Mutations in a minibinder against a DinB family protein

The target, a DinB family protein from Bacteroidota: MSLIQTSVQRLLTLDLTKLKEEISLFQNEGDLWKVQGEISNSAGNLAIHLAGSLHHFVGAILGKNGYVRERDKEFSDKDIPRTEVLNRIDRAIEVINQVIPAISEEQLEEEFPHKTAGEPLNTGMFLIHLVRHVNYHLGQVNYLRRILK

The starting design, a 94-residue minibinder: NEKEFNKANADLHELEDDIMFVLDTLPPELIRKNPEAKEINEKKEDLYKRVRKLIKMAREGEDIEEIKKEYEETKKDFEETAKELVALKKKLAQ

Predicted starting complex, target first:
């Protein structure tokens, strides 16, 4: 397994585990579905969005595991039980641990099959952007928890 | 209707993510010293503000037709700004 695969797998798993911890630390479960100030999304919606997007890009696109993403519901669903939110994060971690080690170096260099407005990214660089994406929203979840406390 | 607001909301959040993935990639020192990089960064900040305003409108159930119109304009401006960034990166690689 290349250094890029090892690094991406470690960082995604670490940050998703931290996301589970943040979700668990909400004292009032209903606060998972609240927004505050200029923050666009609730912590619950950010969590299921991260889980859904990772399962889609890693599981469905790279792993061909048949997952069907419900993107609109990631942002519109409310009052999902905390245990289900945590289960979705766990399934995303499982998919990452299953798929990332199986990617060949040739696949990492191939263009990732997802439309972007910028230059096309190879799969390796796209995986690095997934790390950025998770960490970005993890920070938002942390602040929402601390503000709503 | 509620289905239209949910779709618009999801599209807007995806656009916000796209802005981060594509436009939020210039080093701060380059933004300070290069006028083209500074202009692109200012357009990025404007695009974030426009998207976040529309997300708030969608969340509050306001004017779906205005949201759809402004989304298409913002997406077009995002795509144009992304092309400017690609062109800048090519210039700097020379």
């Amino acid at each position: 397994m290349s250094l890029i695969q090892t690094s991406v797998q470690r960082l995604l798993t670490l940050d998703l585990t931290k996301l589970k911890e943040e979700i668990s630390l909400f004292q009032n479960e209903g606060d998972l579905w609240k927004v505050q100030g200029e923050i666009s999304n609730s912590a619950g919606n950010l969590a299921i969005h991260l889980a859904g997007s990772l399962h889609h890009f890693v599981g469905a696109i790279l792993g061909k595991n048949g997952y069907v993403r419900e993107r609109d519901k990631e942002f519109s669903d409310k009052d999902i039980p905390r245990t289900e939110v945590l289960n979705r994060i766990d399934r995303a971690i499982e998919v990452i641990n299953q798929v990332i080690p199986a990617i060949s170096e040739e696949q990492l260099e191939e263009e990732f099959p997802h439309k972007t407005a910028g230059e096309p990214l190879n799969t390796g660089m796209f995986l690095i952007h997934l790390v950025r994406h998770v960490n970005y929203h993890l920070g938002q979840v942390n602040y929402l928890r601390r503000i709503l406390k | 209707n509620e289905k239209e607001f949910n779709k618009a909301n999801a599209d807007l959040h995806e656009l916000e993510d796209d802005i981060m993935f594509v436009l939020d990639t210039l080093p701060p020192e380059l933004i300070r010293k290069n006028p083209e990089a500074k202009e692109i960064n200012e357009k990025k900040e404007d695009l974030y503000k426009r998207v976040r305003k529309l997300i708030k409108m969608a969340r509050e159930g306001e004017d779906i037709e205005e949201i759809k119109k402004e989304y298409e304009e913002t997406k077009k401006d995002f795509e144009e700004t992304a092309k400017e960034l690609v062109a800048l990166k090519k210039k700097l690689a020379q």

The site on the target includes helical residues His49, His129, Arg132, His133, Tyr136 and His137, a patch formed by Arg71, Asp72, Phe75 and Ser76, and loops at Ser40 to Asn41 and Thr116 to Glu119. The binder lays helix 1 across this surface, with helices 3 and 4 reaching the loops. All structures here are models, so every effect on binding is a prediction and not a measurement. Each step mutates the parent, meaning the best design so far, and is compared with it.

Step 1. Changing asparagine 9 to tryptophan and histidine 13 to isoleucine, both in binder helix 1, gives a poorer predicted binder. Asn9 only grazes the target's Phe75, whereas Trp9 packs on Phe75 and Asn45 and hydrogen bonds to Asn41. Ile13 lies against the target's Asn41, His49 and Phe75, but gives up the histidine's Ser40 contact and its hydrogen bond to Asn41. Either mutation could be responsible, and neither is kept.

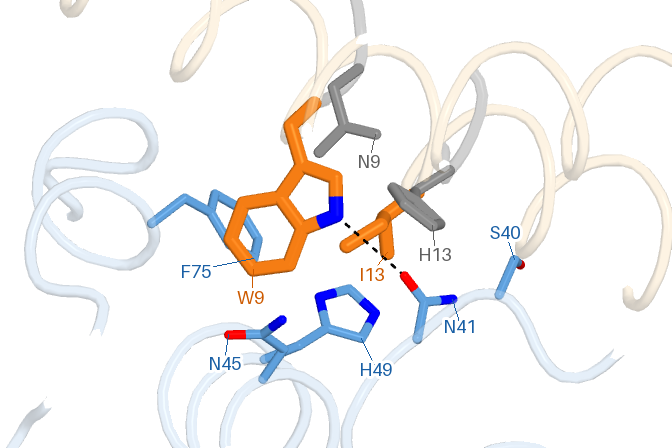
Binder histidine 13 to isoleucine and asparagine 9 to tryptophan near target Ser40, Asn41, Asn45, His49 and Phe75, with old side chains gray, new ones orange and target residues blue. Each close-up shows one of several predicted models, with close polar atoms joined by dashes; the text follows the consensus of the predictions, so the two can differ.

Step 2. Histidine 13 to phenylalanine leaves predicted binding about level. The new ring still rests on the target's Asn41 and Phe75 but cannot hydrogen bond, and the binder's contacts with target Ser40, from positions 13 and 59, disappear. Aromatic packing may make up for these losses. The parent stays.

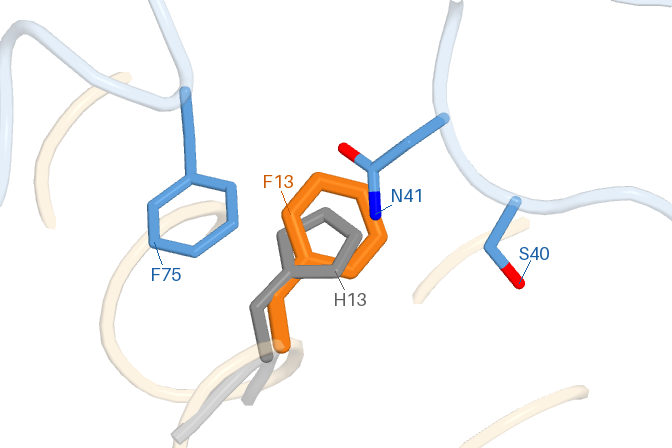
Binder histidine 13 to phenylalanine beside target Ser40, Asn41 and Phe75.

Step 3. In helix 4, phenylalanine 78 to tyrosine makes no real difference to the prediction. Both rings pack on the target's Ala117, and the added hydroxyl finds no partner on the target. The mutation is dropped.

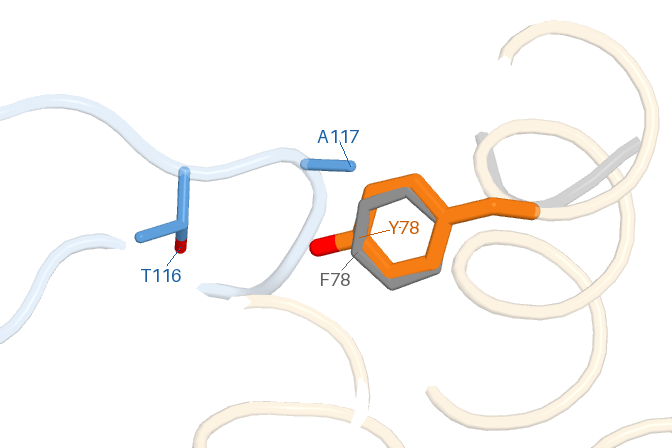
Binder phenylalanine 78 to tyrosine beside target Thr116 and Ala117.

Step 4. Arginine 52 to leucine and isoleucine 55 to phenylalanine in helix 3, with valine 86 to serine in helix 4, yield a comparable predicted binder. Leu52 trades glancing contacts with the target's Ser40 and Tyr136 for packing on Glu38, and Phe55 sits on Ser40 as the isoleucine does. Ser86 retains little of the valine's packing on target Gly118 and Glu119, and binder Arg59 loses its hydrogen bond to Ser40. These positions may be tolerant, or their effects may cancel. None is kept.

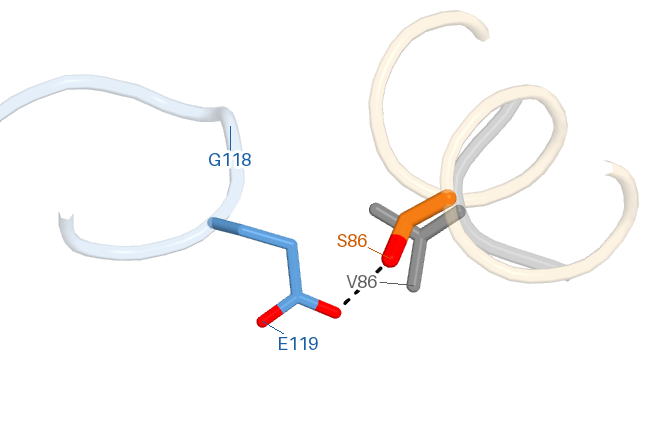
Binder valine 86 to serine near target Gly118 and Glu119.

Step 5. With aspartate 11 to asparagine in helix 1, predicted binding is essentially unchanged. The salt bridge to the target's Arg71 becomes a hydrogen bond, and binder Lys7 no longer sits close to that like charge. A neutral polar group seems sufficient here, perhaps because binder Glu14 still pairs with Arg71. The parent keeps Asp11.

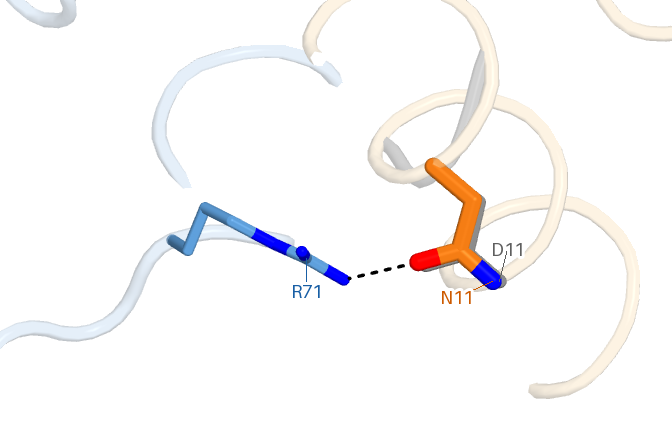
Binder aspartate 11 to asparagine beside target Arg71.

Step 6. Alanine 10 to lysine, aspartate 11 to glutamate and glutamate 16 to alanine, all in helix 1, make a far poorer predicted binder. The model cannot place this variant reliably, so its contacts are unknown. In the parent, Ala10 packs on the target's Asp72, Asp11 pairs with Arg71 and Glu16 just brushes Ser40. A long, positive lysine in the alanine's place near Arg71 is a plausible cause, but it is not tested alone. All are discarded.

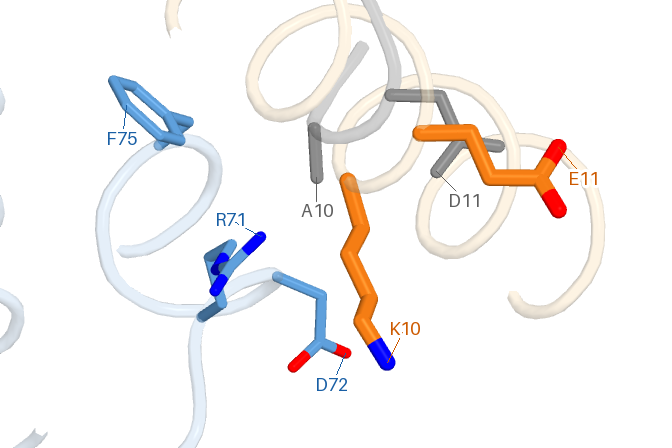
Binder alanine 10 to lysine and aspartate 11 to glutamate near target Arg71, Asp72 and Phe75.

Step 7. Aspartate 17 to glutamate in helix 1, together with arginine 59 to lysine in helix 3, produces a better predicted binder. Glu17 hydrogen bonds to the target's His49, His133 and His137, just as the aspartate does. Lys59 keeps the hydrogen bond to the target's Ser40 backbone but leaves Val35. Nearby packing shifts: binder Ala10 gains Phe75, Phe21 gains Arg132, His13 moves its packing from Ser40 and Asn41 to His49, and Met20 loses His133. The longer acid may let helix 1 settle more comfortably, though this step cannot separate the mutations. Both enter the new parent.

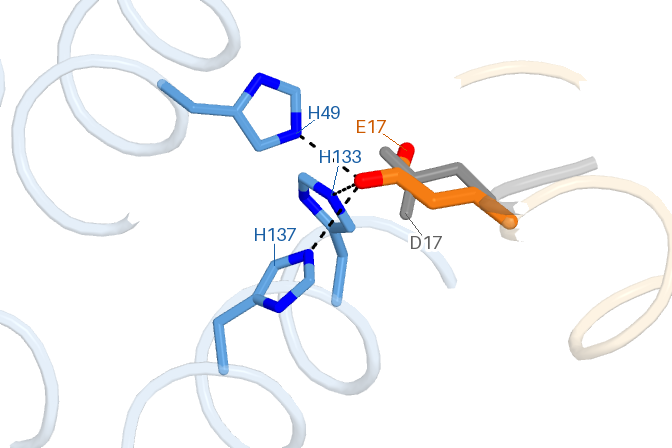
Binder aspartate 17 to glutamate with target His49, His133 and His137.

Step 8. A better predicted binder results from histidine 13 to asparagine. Asn13 preserves the hydrogen bond to the target's Asn41 and the packing on Phe75, while giving up the contact with His49. Since it gains no new partner, the contacts do not fully explain the improvement; a compact amide may simply fit more easily than a ring. Asn13 is carried forward.

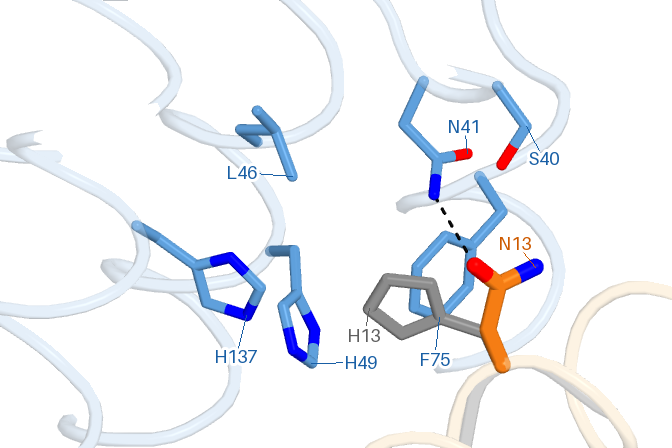
Binder histidine 13 to asparagine among target Ser40, Asn41, Leu46, His49, Phe75 and His137.

Step 9. Glutamate 60 to lysine, in helix 3, is about neutral for predicted binding. Neither side chain holds a contact with the target. Binder Lys56 picks up a salt bridge to the target's Glu38, with no evident benefit, and the parent is retained.

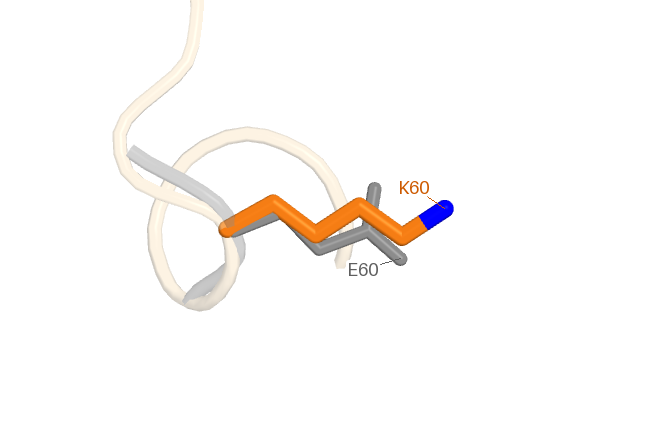
Binder glutamate 60 to lysine, with no target residue close enough to draw.

Step 10. Lysine 49 to arginine, also in binder helix 3, gives an equivalent predicted binder. The charge is conserved, and neither residue engages the target steadily. Binder Ala10 adds packing on target Arg71 to no apparent effect. The mutation is not kept.

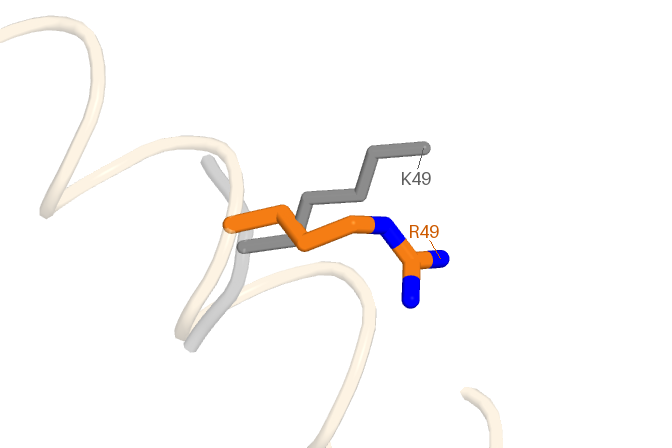
Binder lysine 49 to arginine, with no target residue near enough to show.

Step 11. Combining aspartate 11 to arginine with glutamate 17 to aspartate makes a much poorer predicted binder. Arg11 loses the salt bridge to the target's Arg71 and finds no lasting partner. Asp17 still bonds to the target histidines, but the packing of binder Ala10 on Phe75 and Phe21 on Arg132 is undone. New hydrogen bonds from binder Asp24 and Arg52 do not compensate. Because asparagine at 11 is tolerated in step 5, charge repulsion from Arg71 is a likelier cause than the missing salt bridge alone, and the shorter acid may add to the cost. Both are rejected.

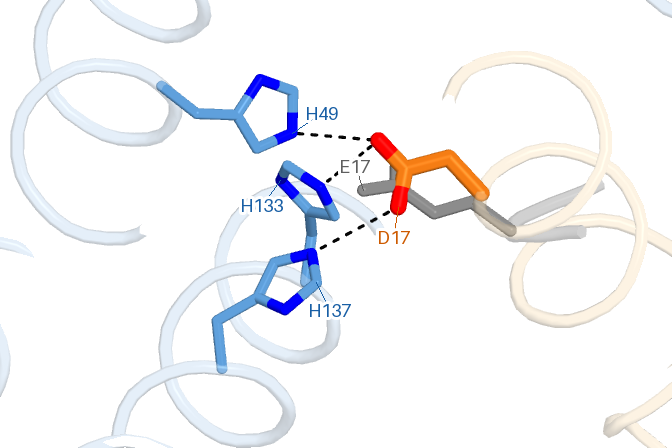
Binder glutamate 17 to aspartate with target His49, His133 and His137.

Step 12. Returning lysine 59 to arginine hardly moves the prediction. Lys59 packs on the target's Ser40 and bonds to its backbone, while Arg59 only skims Ile39 and Ser40; binder Asp18 and Val22 meanwhile gain packing on target Ala117. This near tie suggests that Glu17 accounts for most of the gain in step 7. Lys59 stays.

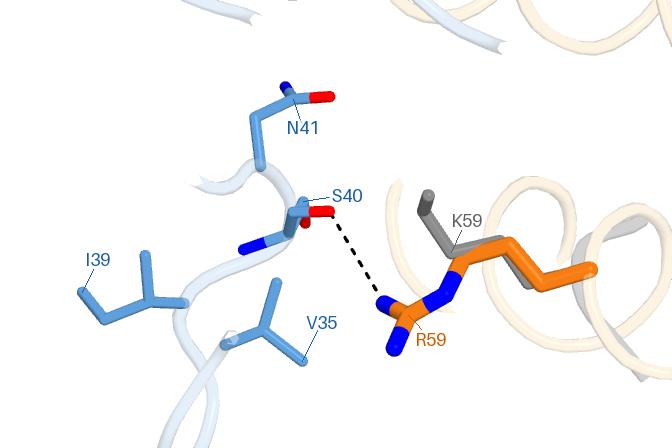
Binder lysine 59 to arginine near target Val35, Ile39, Ser40 and Asn41.

Step 13. The variant with glutamate 14 to arginine, phenylalanine 21 to isoleucine and lysine 59 to glutamine is a far poorer predicted binder. In helix 1, Arg14 replaces a salt bridge to the target's Arg71 with a like charge beside it. Phe21 spans the target's His129, Arg132, His133 and Tyr136, but Ile21 reaches only His129, and binder Glu17 loses its bond to His137. Gln59 preserves the lysine's contacts, so repulsion and lost aromatic packing are the likelier causes, in unknown proportion. The parent stands.

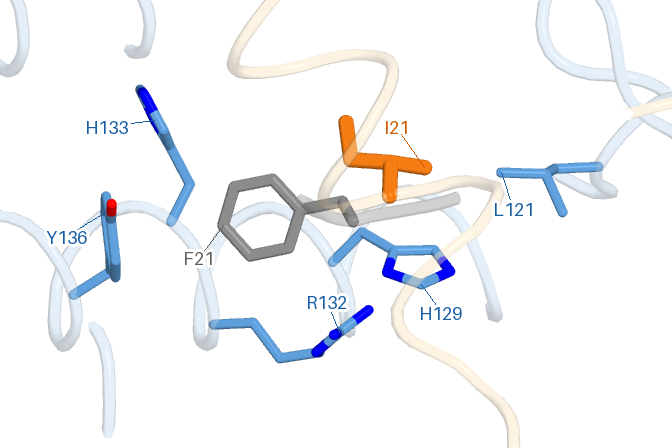
Binder phenylalanine 21 to isoleucine near target Leu121, His129, Arg132, His133 and Tyr136.

Step 14. Lysine 7 to arginine and asparagine 13 to phenylalanine, in helix 1, give a poorer predicted binder. Arg7, like the lysine, packs on the target's Asp72 and lies near the positive Arg71. Phe13 touches the target's Asn41, Leu46, His49, Phe75 and His137, but forfeits the hydrogen bond to Asn41. Phenylalanine only matches histidine in step 2, and asparagine improves on histidine in step 8, so position 13 probably explains the decline despite its wider packing. Neither mutation is kept.

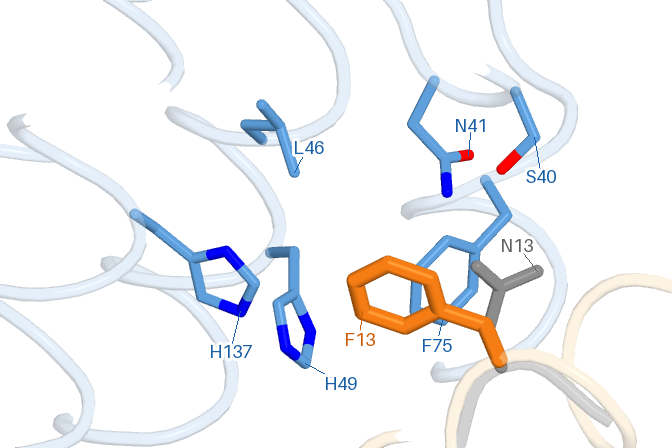
Binder asparagine 13 to phenylalanine among target Ser40, Asn41, Leu46, His49, Phe75 and His137.

Step 15. Methionine 20 to leucine and phenylalanine 21 to tryptophan in helix 1, with threonine 25 to proline in the following loop, make a better predicted binder. Leu20 packs on the target's Tyr136 as the methionine does. Trp21 keeps the target's His129, Arg132 and Tyr136 but not His133, and position 25 has no stable target contact either way. The contacts alone do not account for the gain. The broad indole may cover this surface better, or leucine and proline may reduce flexibility. All three pass into the parent.

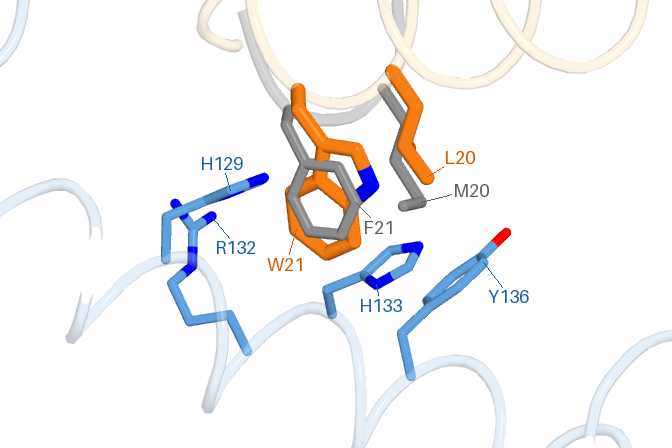
Binder phenylalanine 21 to tryptophan and methionine 20 to leucine beside target His129, Arg132, His133 and Tyr136.

Step 16. Glutamate 17 to asparagine, on its own, gives a much poorer predicted binder. The hydrogen bonds to the target's His49, His133 and His137 vanish, leaving only faint contact with His133 and His137. Aspartate is about as short as asparagine yet makes those bonds, so the carboxylate appears to matter more than length. Glu17 is retained.

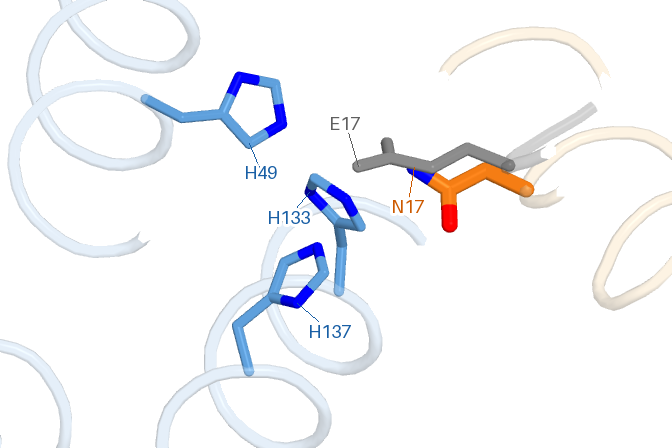
Binder glutamate 17 to asparagine with target His49, His133 and His137.

Step 17. Valine 22 to isoleucine in helix 1, paired with phenylalanine 78 to tyrosine, is a poorer predicted binder. Val22 lightly touches the target's loop from Thr116 to Gly118, whereas Ile22 packs on Thr116. Tyr78 stays on target Ala117, and binder Arg52 gains hydrogen bonds to Glu38 and Ser40. The tyrosine is neutral on the earlier parent in step 3, which points toward the bulkier Ile22, although the contacts show no clear cause. Both are dropped.

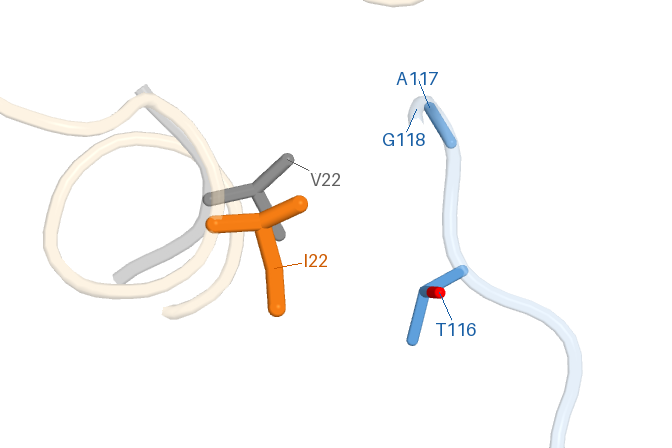
Binder valine 22 to isoleucine beside target Thr116, Ala117 and Gly118.

The best design comes from step 15 and carries Asn13, Glu17, Leu20, Trp21, Pro25 and Lys59. It is a far better predicted binder than the start, with a confidently modeled interface.

Its sequence: NEKEFNKANADLNELEEDILWVLDPLPPELIRKNPEAKEINEKKEDLYKRVRKLIKMAKEGEDIEEIKKEYEETKKDFEETAKELVALKKKLAQ

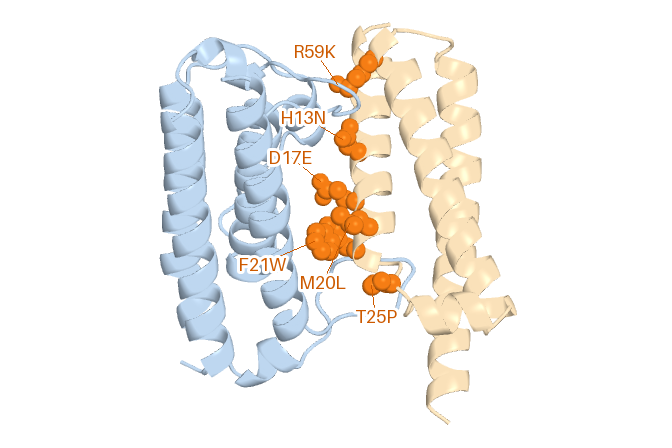
The final complex, with the target pale blue, the binder pale orange and side chains that differ from the start as orange spheres.

The predictions favor an interface carried by binder helix 1. The clearest requirement is a carboxylate at position 17, preferably glutamate, facing the target's His49, His133 and His137. At 13 they favor a small polar residue that bonds to target Asn41 while touching Phe75. At 21 they favor a large aromatic against target His129, Arg132 and Tyr136, with leucine at 20 on Tyr136 and proline at 25, though these are supported only as a group. Opposite target Arg71, the favored arrangement is alanine at 10, aspartate or asparagine at 11 and glutamate at 14.

Binder helices 3 and 4 appear more forgiving: position 59 takes lysine or arginine, position 78 takes phenylalanine or tyrosine, and the mutations at 49 and 60 change little. The predictions argue most directly against replacing the acid at 17 with asparagine. With less certainty, since the evidence comes from combined mutations, they disfavor new positive charges at 10, 11 or 14, hydrophobic replacements for Asn13, a smaller aliphatic residue at 21 and extra bulk at 22.